Substitutions in a nanobody against a DUF4189 protein

The starting design was a 120-residue nanobody set against a DUF4189 domain-containing protein from Hyphomicrobiales. All structures and binding effects described here were predicted by computation, and none was measured.

Target sequence: MGKAMARFGLKRFLFVLGFMVALGSASAQAQGQFGALSLSPEGAWGYSASFATIDIAQDRAVEECRKYGKGCQIVRVFQNVCVAVARNEDSKNVIVNWVSGYNAAERTRRALANCRNDGGTDCRILKEFCTGDAR

Starting nanobody: QVQLQESGGGLVQAGGSLRLSCAASGSIGGIIFDGWYRQAPGKQRELVAAIINRVIIKYANSVKGRFTISRDNAANTVYLQMNSLKPEDTAVYYCNVWSLVNPSSVRSYWGQGTQVTVSS

Predicted complex (target, then binder):
């Protein structure tokens, strides 16, 4: 879709569909691009993706975490990235690591390696998710 | 590496006071959470008091007005002042500290716990 029909000067076009904002409705706003990760000390967790604002993304991640644990706290906000989250299985020395970017296999590999390099034992992937249009 | 050690628990009569301390064996950088939890026999561990991002303080409803959390950074110590103690406050109390050790990593530190027993 990047090629112009004319051979001179016209290589750019915008997806007009991405400008549905011109219809004047709130639904024409940009899709949500924010996500967040929330953790509790007991190992409960929650995440959110594809929300319009940081505040909404944070509230949703905490709400999801609170279904399973107490003391849920936001540890990171994400925007237009894919994320792999790893954690160790030791309840006394909890290590949580996340990696964003890369392809999916590399994200996962790096998250597990970072968890181990930080001293984690029996590290595993908690979740992989993407925010916005990231792949 | 860094270890947390609680102290200051014990047996106290209802209406009494105790001050719990949680000393770290070294400096903890990037602190984003200080918390005191308690666990009574047969119950789930519950958050009692927290300092979030060094400035926001929260308490469980059951302890508001009676308990005060604070931190002394020079001493690497978190405190829980407990006044007007009730038998329902009987539990093992645990200190928890979260550190953002780098932009992609959080580490949580737990103490071993200190017993608080409140007799009527």
């Amino acid at each position: 879709m990047g090629k112009a029909m004319a051979r001179f000067g016209l290589k750019r076009f915008l997806f007009v569909l991405g400008f549905m904002v011109a219809l004047g409705s709130a639904s024409a706003q940009a899709q949500g691009q924010f996500g967040a990760l929330s953790l509790s000390p007991e190992g409960a967790w929650g995440y959110s993706a594809s929300f319009a604002t940081i505040d909404i993304a944070q509230d949703r991640a905490v709400e999801e975490c609170r279904k399973y644990g107490k003391g849920c706290q936001i540890v990171r906000v994400f925007q237009n990235v894919c994320v792999a989250v790893a954690r160790n299985e030791d309840s006394k020395n909890v290590i949580v690591n996340w990696v964003s970017g890369y392809n999916a296999a590399e994200r996962t590999r790096r998250a597990l390696a970072n968890c181990r390099n930080d001293g984690g034992t029996d590290c595993r992937i908690l979740k992989e998710f993407c925010t916005g249009d990231a792949r | 590496q860094v270890q947390l050690q609680e102290s200051g628990g014990g047996l106290v009569q209802a209406g009494g006071s105790l001050r719990l301390s949680c000393a770290a064996s070294g400096s903890i950088g990037g602190i984003i959470f200080d918390g005191w939890y308690r666990q009574a026999p047969g119950k789930q561990r519950e958050l009692v008091a927290a300092i979030i991002n060094r400035v926001i303080i929260k308490y469980a409803n059951s302890v508001k007005g009676r308990f005060t959390i604070s931190r002394d950074n020079a001493a690497n110590t978190v405190y829980l002042q407990m006044n007007s103690l009730k038998p329902e406050d009987t539990a093992v109390y645990y200190c928890n500290v979260w550190s953002l050790v780098n932009p992609s990593s959080v580490r949580s530190y737990w103490g071993q716990g200190t017993q608080v027993t409140v007799s009527s």

Residues are numbered sequentially along each chain, without an antibody numbering scheme. The binder's CDR3 ran alongside a target strand, with Ser104, Val106 and Ser108 forming backbone hydrogen bonds to target Trp98, Val96 and Val94, respectively. The binder's own Trp98 lay against target Leu39, Ser40 and Pro41, while its Phe33 and Ile52 met target Gln73. Each round was made from, and compared with, the best design up to that point, called the baseline.

In the first round, S108R left the nanobody a weaker predicted binder. Ser108 in CDR3 had paired its backbone with target Val94, but the arginine variant had no reliable pose. A long, charged side chain may have been hard to fit beside the paired strands.

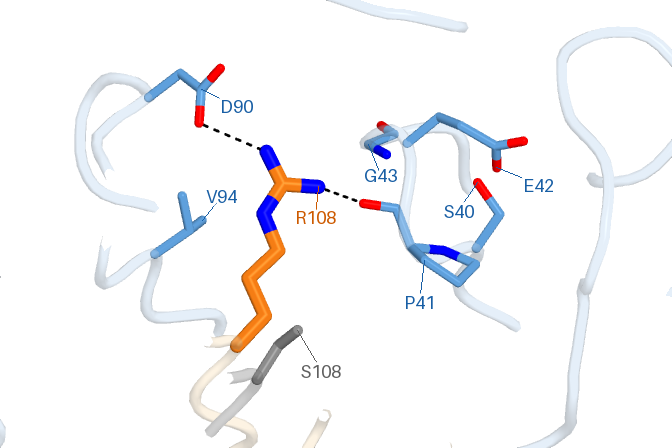
S108R near target Ser40, Pro41, Glu42 and Val94, with the old side chain gray, the new one orange and target residues blue. In every panel, a dashed line is a polar contact in that particular model; some don't hold up in repeat predictions, and the text doesn't count them.

For predicted binding, W98V in CDR3 was inconsequential. Valine kept the tryptophan's contact with target Pro41 but no longer reached Leu39 or Ser40. Binder Ser108 gained packing and a hydrogen bond at Pro41, which may have compensated. The baseline stayed as it was.

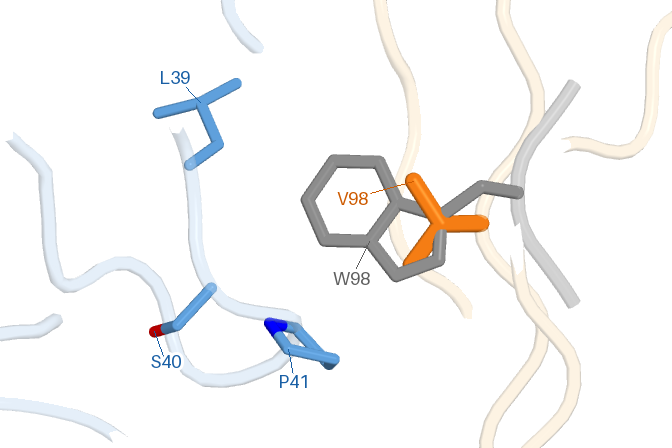
W98V with target Leu39, Ser40 and Pro41.

With I52P in CDR2, binding was likely to be comparable. Isoleucine had rested against target Gln73, whereas proline only grazed it, suggesting that this contact contributed little. The substitution was not kept.

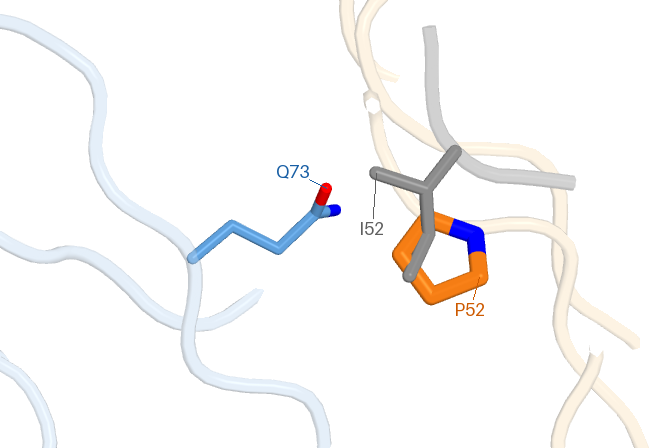
I52P with target Gln73.

As a result of R107K in CDR3, predicted affinity was gained. Like arginine, lysine lay against target Ile95 and hydrogen-bonded to the backbone of Asp118, but it also packed against that aspartate. Its slimmer tip perhaps fitted more closely while retaining a positive charge near the acidic residue. This variant became the baseline.

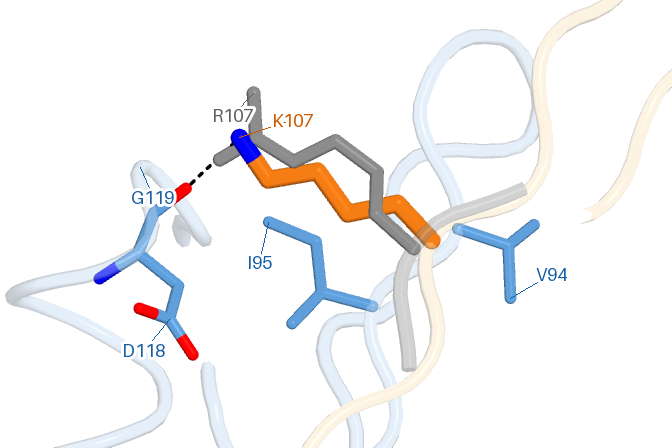
R107K with target Val94, Ile95, Asp118 and Gly119.

S108D was a downgrade to modelled binding and was discarded. Serine had both touched target Val94 and paired with its backbone, while the aspartate variant could not be placed with confidence. Charges of both signs had now fared poorly here, suggesting a preference for a small, neutral residue.

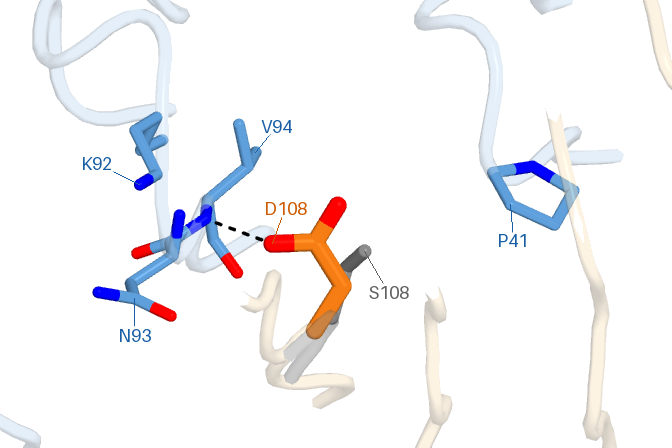
S108D with target Pro41, Lys92, Asn93 and Val94.

The V106T variant was predicted to be strongly affinity-enhancing. In the middle of the paired CDR3 stretch, threonine preserved the backbone bond to target Val96 and the packing on target Trp98, but lost Val75. Binder Trp98 now reached target Gln73, and binder Ser108 gained packing and a hydrogen bond at Pro41. Binder Tyr37 and Pro103 lost their links to target Pro41 and Trp98, respectively. Threonine shares valine's strand-favoring branched shape, and its hydroxyl made no new bond to the target, so the benefit may have come from a resettling of the loop. V106T joined R107K in the baseline.

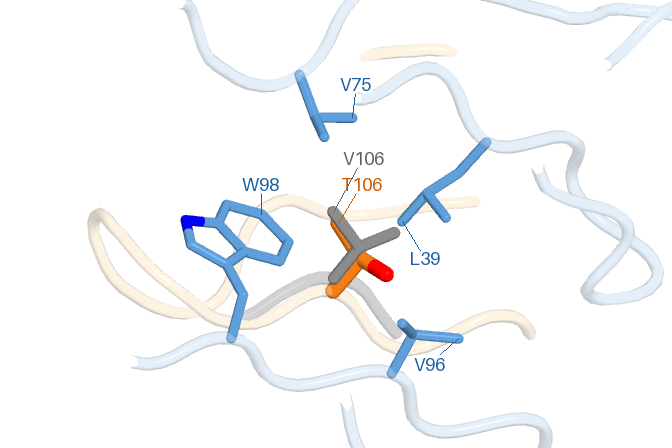
V106T with target Leu39, Val75, Val96 and Trp98.

N53D in CDR2 left the nanobody a weaker binder in the prediction and was dropped. Both asparagine and aspartate merely brushed target Gln73, so the contacts did not explain the loss.

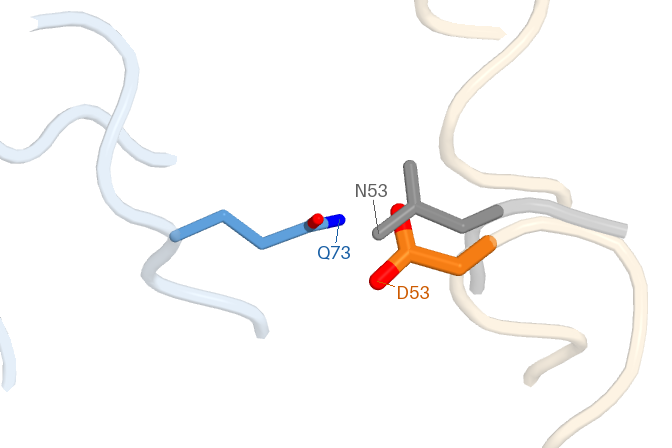
N53D with target Gln73.

For computed binding, I32S in CDR1 was very harmful. Isoleucine had scarcely touched target Gln73, whereas the serine's backbone hydrogen-bonded to it, and binder Tyr37 gained a bond to target Glu42. New bonds could not account for a loss, but the hydrophobic isoleucine may have supported the binder's own loop. It was retained.

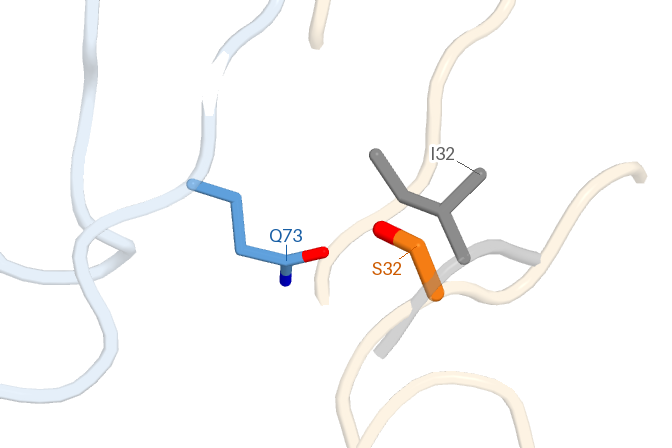
I32S with target Gln73.

With S104G in CDR3, binding was likely to be poorer. Glycine preserved the backbone pairing with target Trp98, but lost the packing on that residue and the backbone hydrogen bond to Asn97. Its flexibility may also have loosened the loop. Serine stayed.

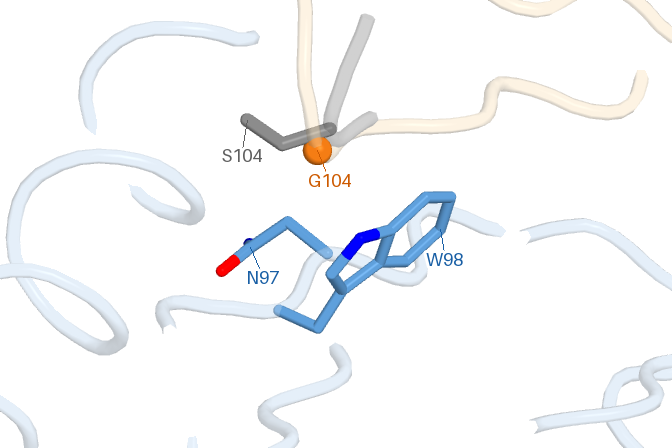
S104G with target Asn97 and Trp98.

As a result of S108Y, much predicted affinity was lost. Tyrosine kept the backbone bond to target Val94 and packed against Ser40, Pro41, Val94 and Val96, but gave up serine's hydrogen bond to the Pro41 backbone. Binder Lys107 also lost its bond to target Asp118, and binder Trp110 came away from target Glu42 and Lys92. The ring apparently gained its contacts by displacing its neighbors, and it was not adopted.

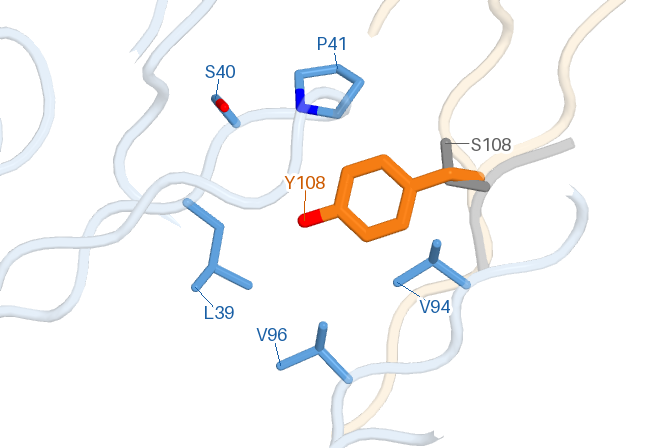
S108Y with target Leu39, Ser40, Pro41, Val94 and Val96.

S105N in CDR3 was a large downgrade to expected binding and was set aside. Asparagine hydrogen-bonded to target Asp118, as serine had, and added packing against it. The contacts offered no clear cause, although the larger amide may have crowded the site.

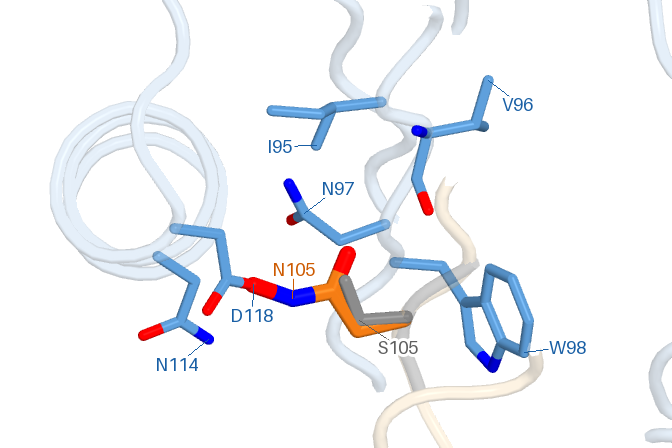
S105N with target Asn97, Asn114 and Asp118.

The W98K variant was predicted to be strongly affinity-lowering. The binder's tryptophan had covered target Leu39, Ser40, Pro41, Gln73 and Val75, whereas lysine gave no trustworthy pose. Putting a charge on this partly hydrophobic patch was probably costly. The baseline was unchanged.

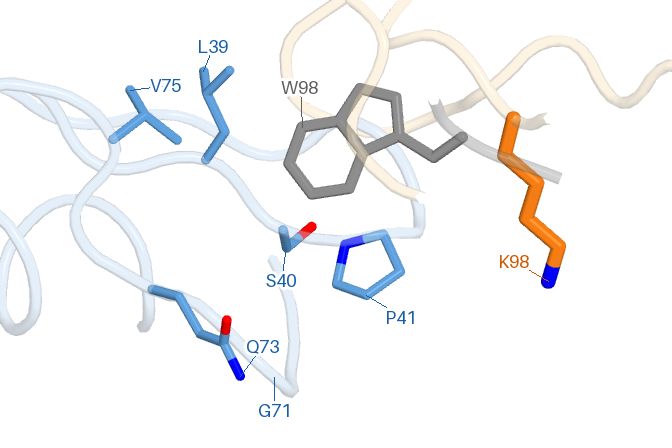
W98K with target Leu39, Ser40, Pro41, Gln73 and Val75.

W98F left the nanobody a stronger predicted binder. Phenylalanine lost target Val75 but still covered Leu39, Ser40, Pro41 and Gln73. Binder Ile32 and Phe33 gained packing on target Gln73, as did binder Thr106 on target Leu39. The smaller nonpolar ring seemed to let its neighbors close in. W98F was carried forward with R107K and V106T.

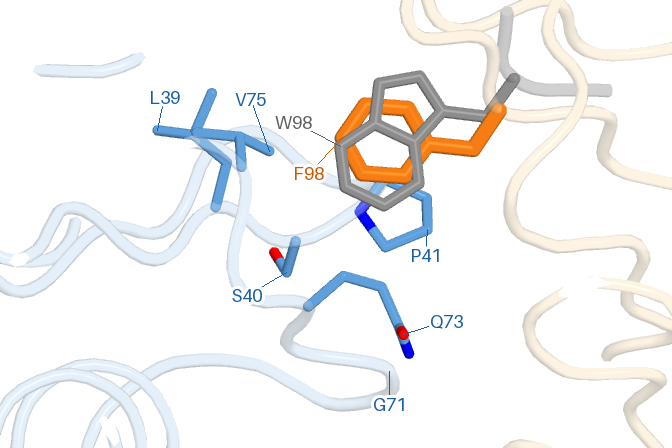
W98F with target Leu39, Ser40, Pro41, Gln73 and Val75.

For modelled binding, F98H was very harmful. Of the phenylalanine's partners, histidine kept only target Pro41. Binder Ile32 gained a backbone bond to target Gln73, but binder Tyr37 lost its bond to the target Lys70 backbone and binder Thr106 lost contact with target Val75. A ring alone was apparently not enough, and phenylalanine remained.

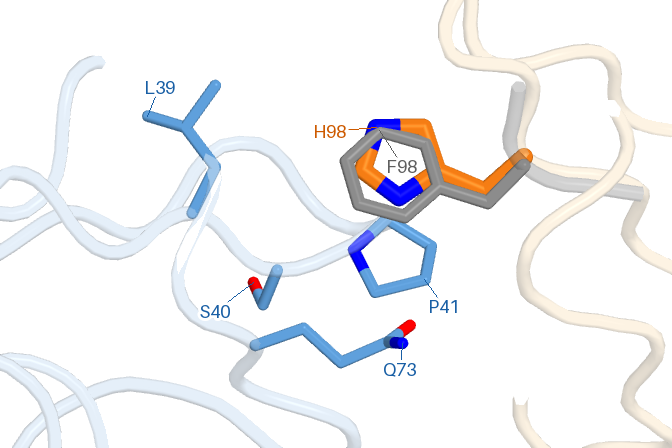
F98H with target Leu39, Ser40, Pro41 and Gln73.

With F98N, binding was likely to be far poorer, and the baseline stood. Asparagine also retained only target Pro41. Binder Tyr37 again lost its bond to target Lys70, and binder Ser108 stopped packing on Pro41. New backbone bonds from binder Ile32 and Pro103 evidently did not compensate. Valine had been tolerated with the same lone contact, albeit in an earlier baseline, so polarity was a likelier culprit than size.

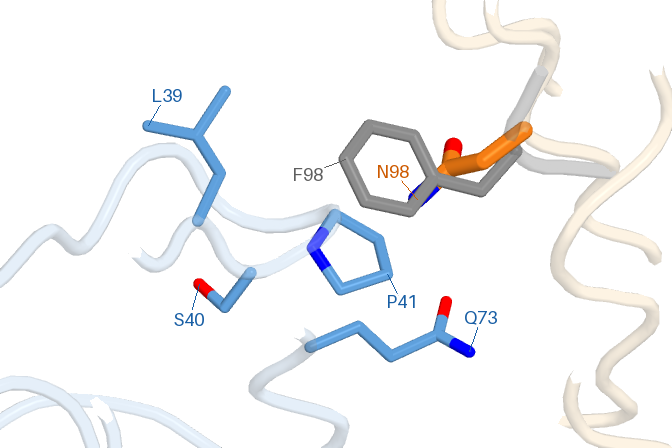
F98N with target Leu39, Ser40, Pro41 and Gln73.

As a result of N96Y in CDR3, predicted affinity fell sharply. Both side chains packed on target Pro41, but binder Tyr37 and Leu47 lost their hold on target Lys70. Tyr37 met Pro41 instead, and binder Phe98 exchanged target Ser40 for Val75. The added bulk probably shifted the framework against the target, and asparagine was kept.

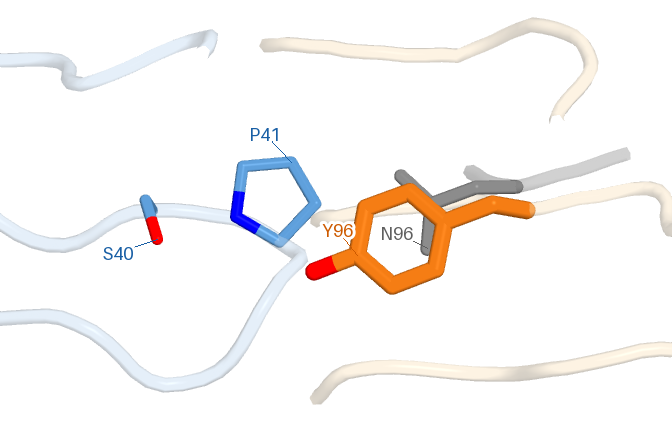
N96Y with target Ser40 and Pro41.

The best design overall carried W98F, V106T and R107K. It was predicted to bind far better than the starting nanobody, with a confidently modelled interface.

Final nanobody: QVQLQESGGGLVQAGGSLRLSCAASGSIGGIIFDGWYRQAPGKQRELVAAIINRVIIKYANSVKGRFTISRDNAANTVYLQMNSLKPEDTAVYYCNVFSLVNPSSTKSYWGQGTQVTVSS

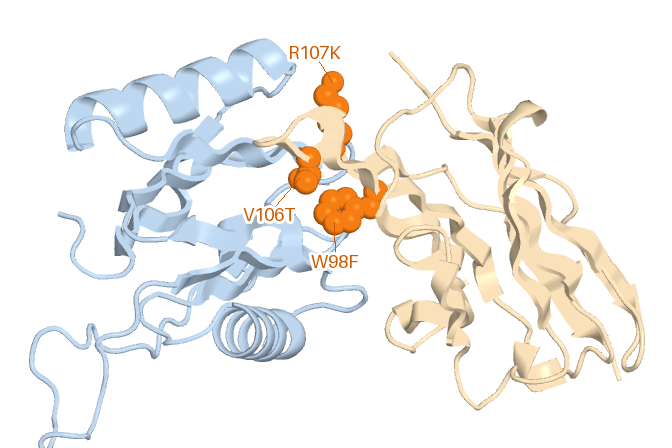
The final complex, with the target pale blue, the binder pale orange and side chains that differ from the start as orange spheres.

For this target, the predictions favored a CDR3 whose positions 104, 106 and 108 paired with the backbone of target Trp98, Val96 and Val94. Along that stretch they preferred small serines at 104, 105 and 108, threonine at 106, and lysine at 107 facing target Ile95 and Asp118. Binder position 98 called for a nonpolar side chain over target Leu39, Ser40 and Pro41, with phenylalanine the best of those tried. Around this core, binder Ile32 and Phe33 met target Gln73, Tyr37 and Leu47 held target Lys70, and Asn96 and Trp110 lay on target Pro41. The changes to avoid were polar or charged residues at binder position 98, charge or bulk at 108, larger side chains at 96 and 105, glycine at 104, serine at 32 and aspartate at 53.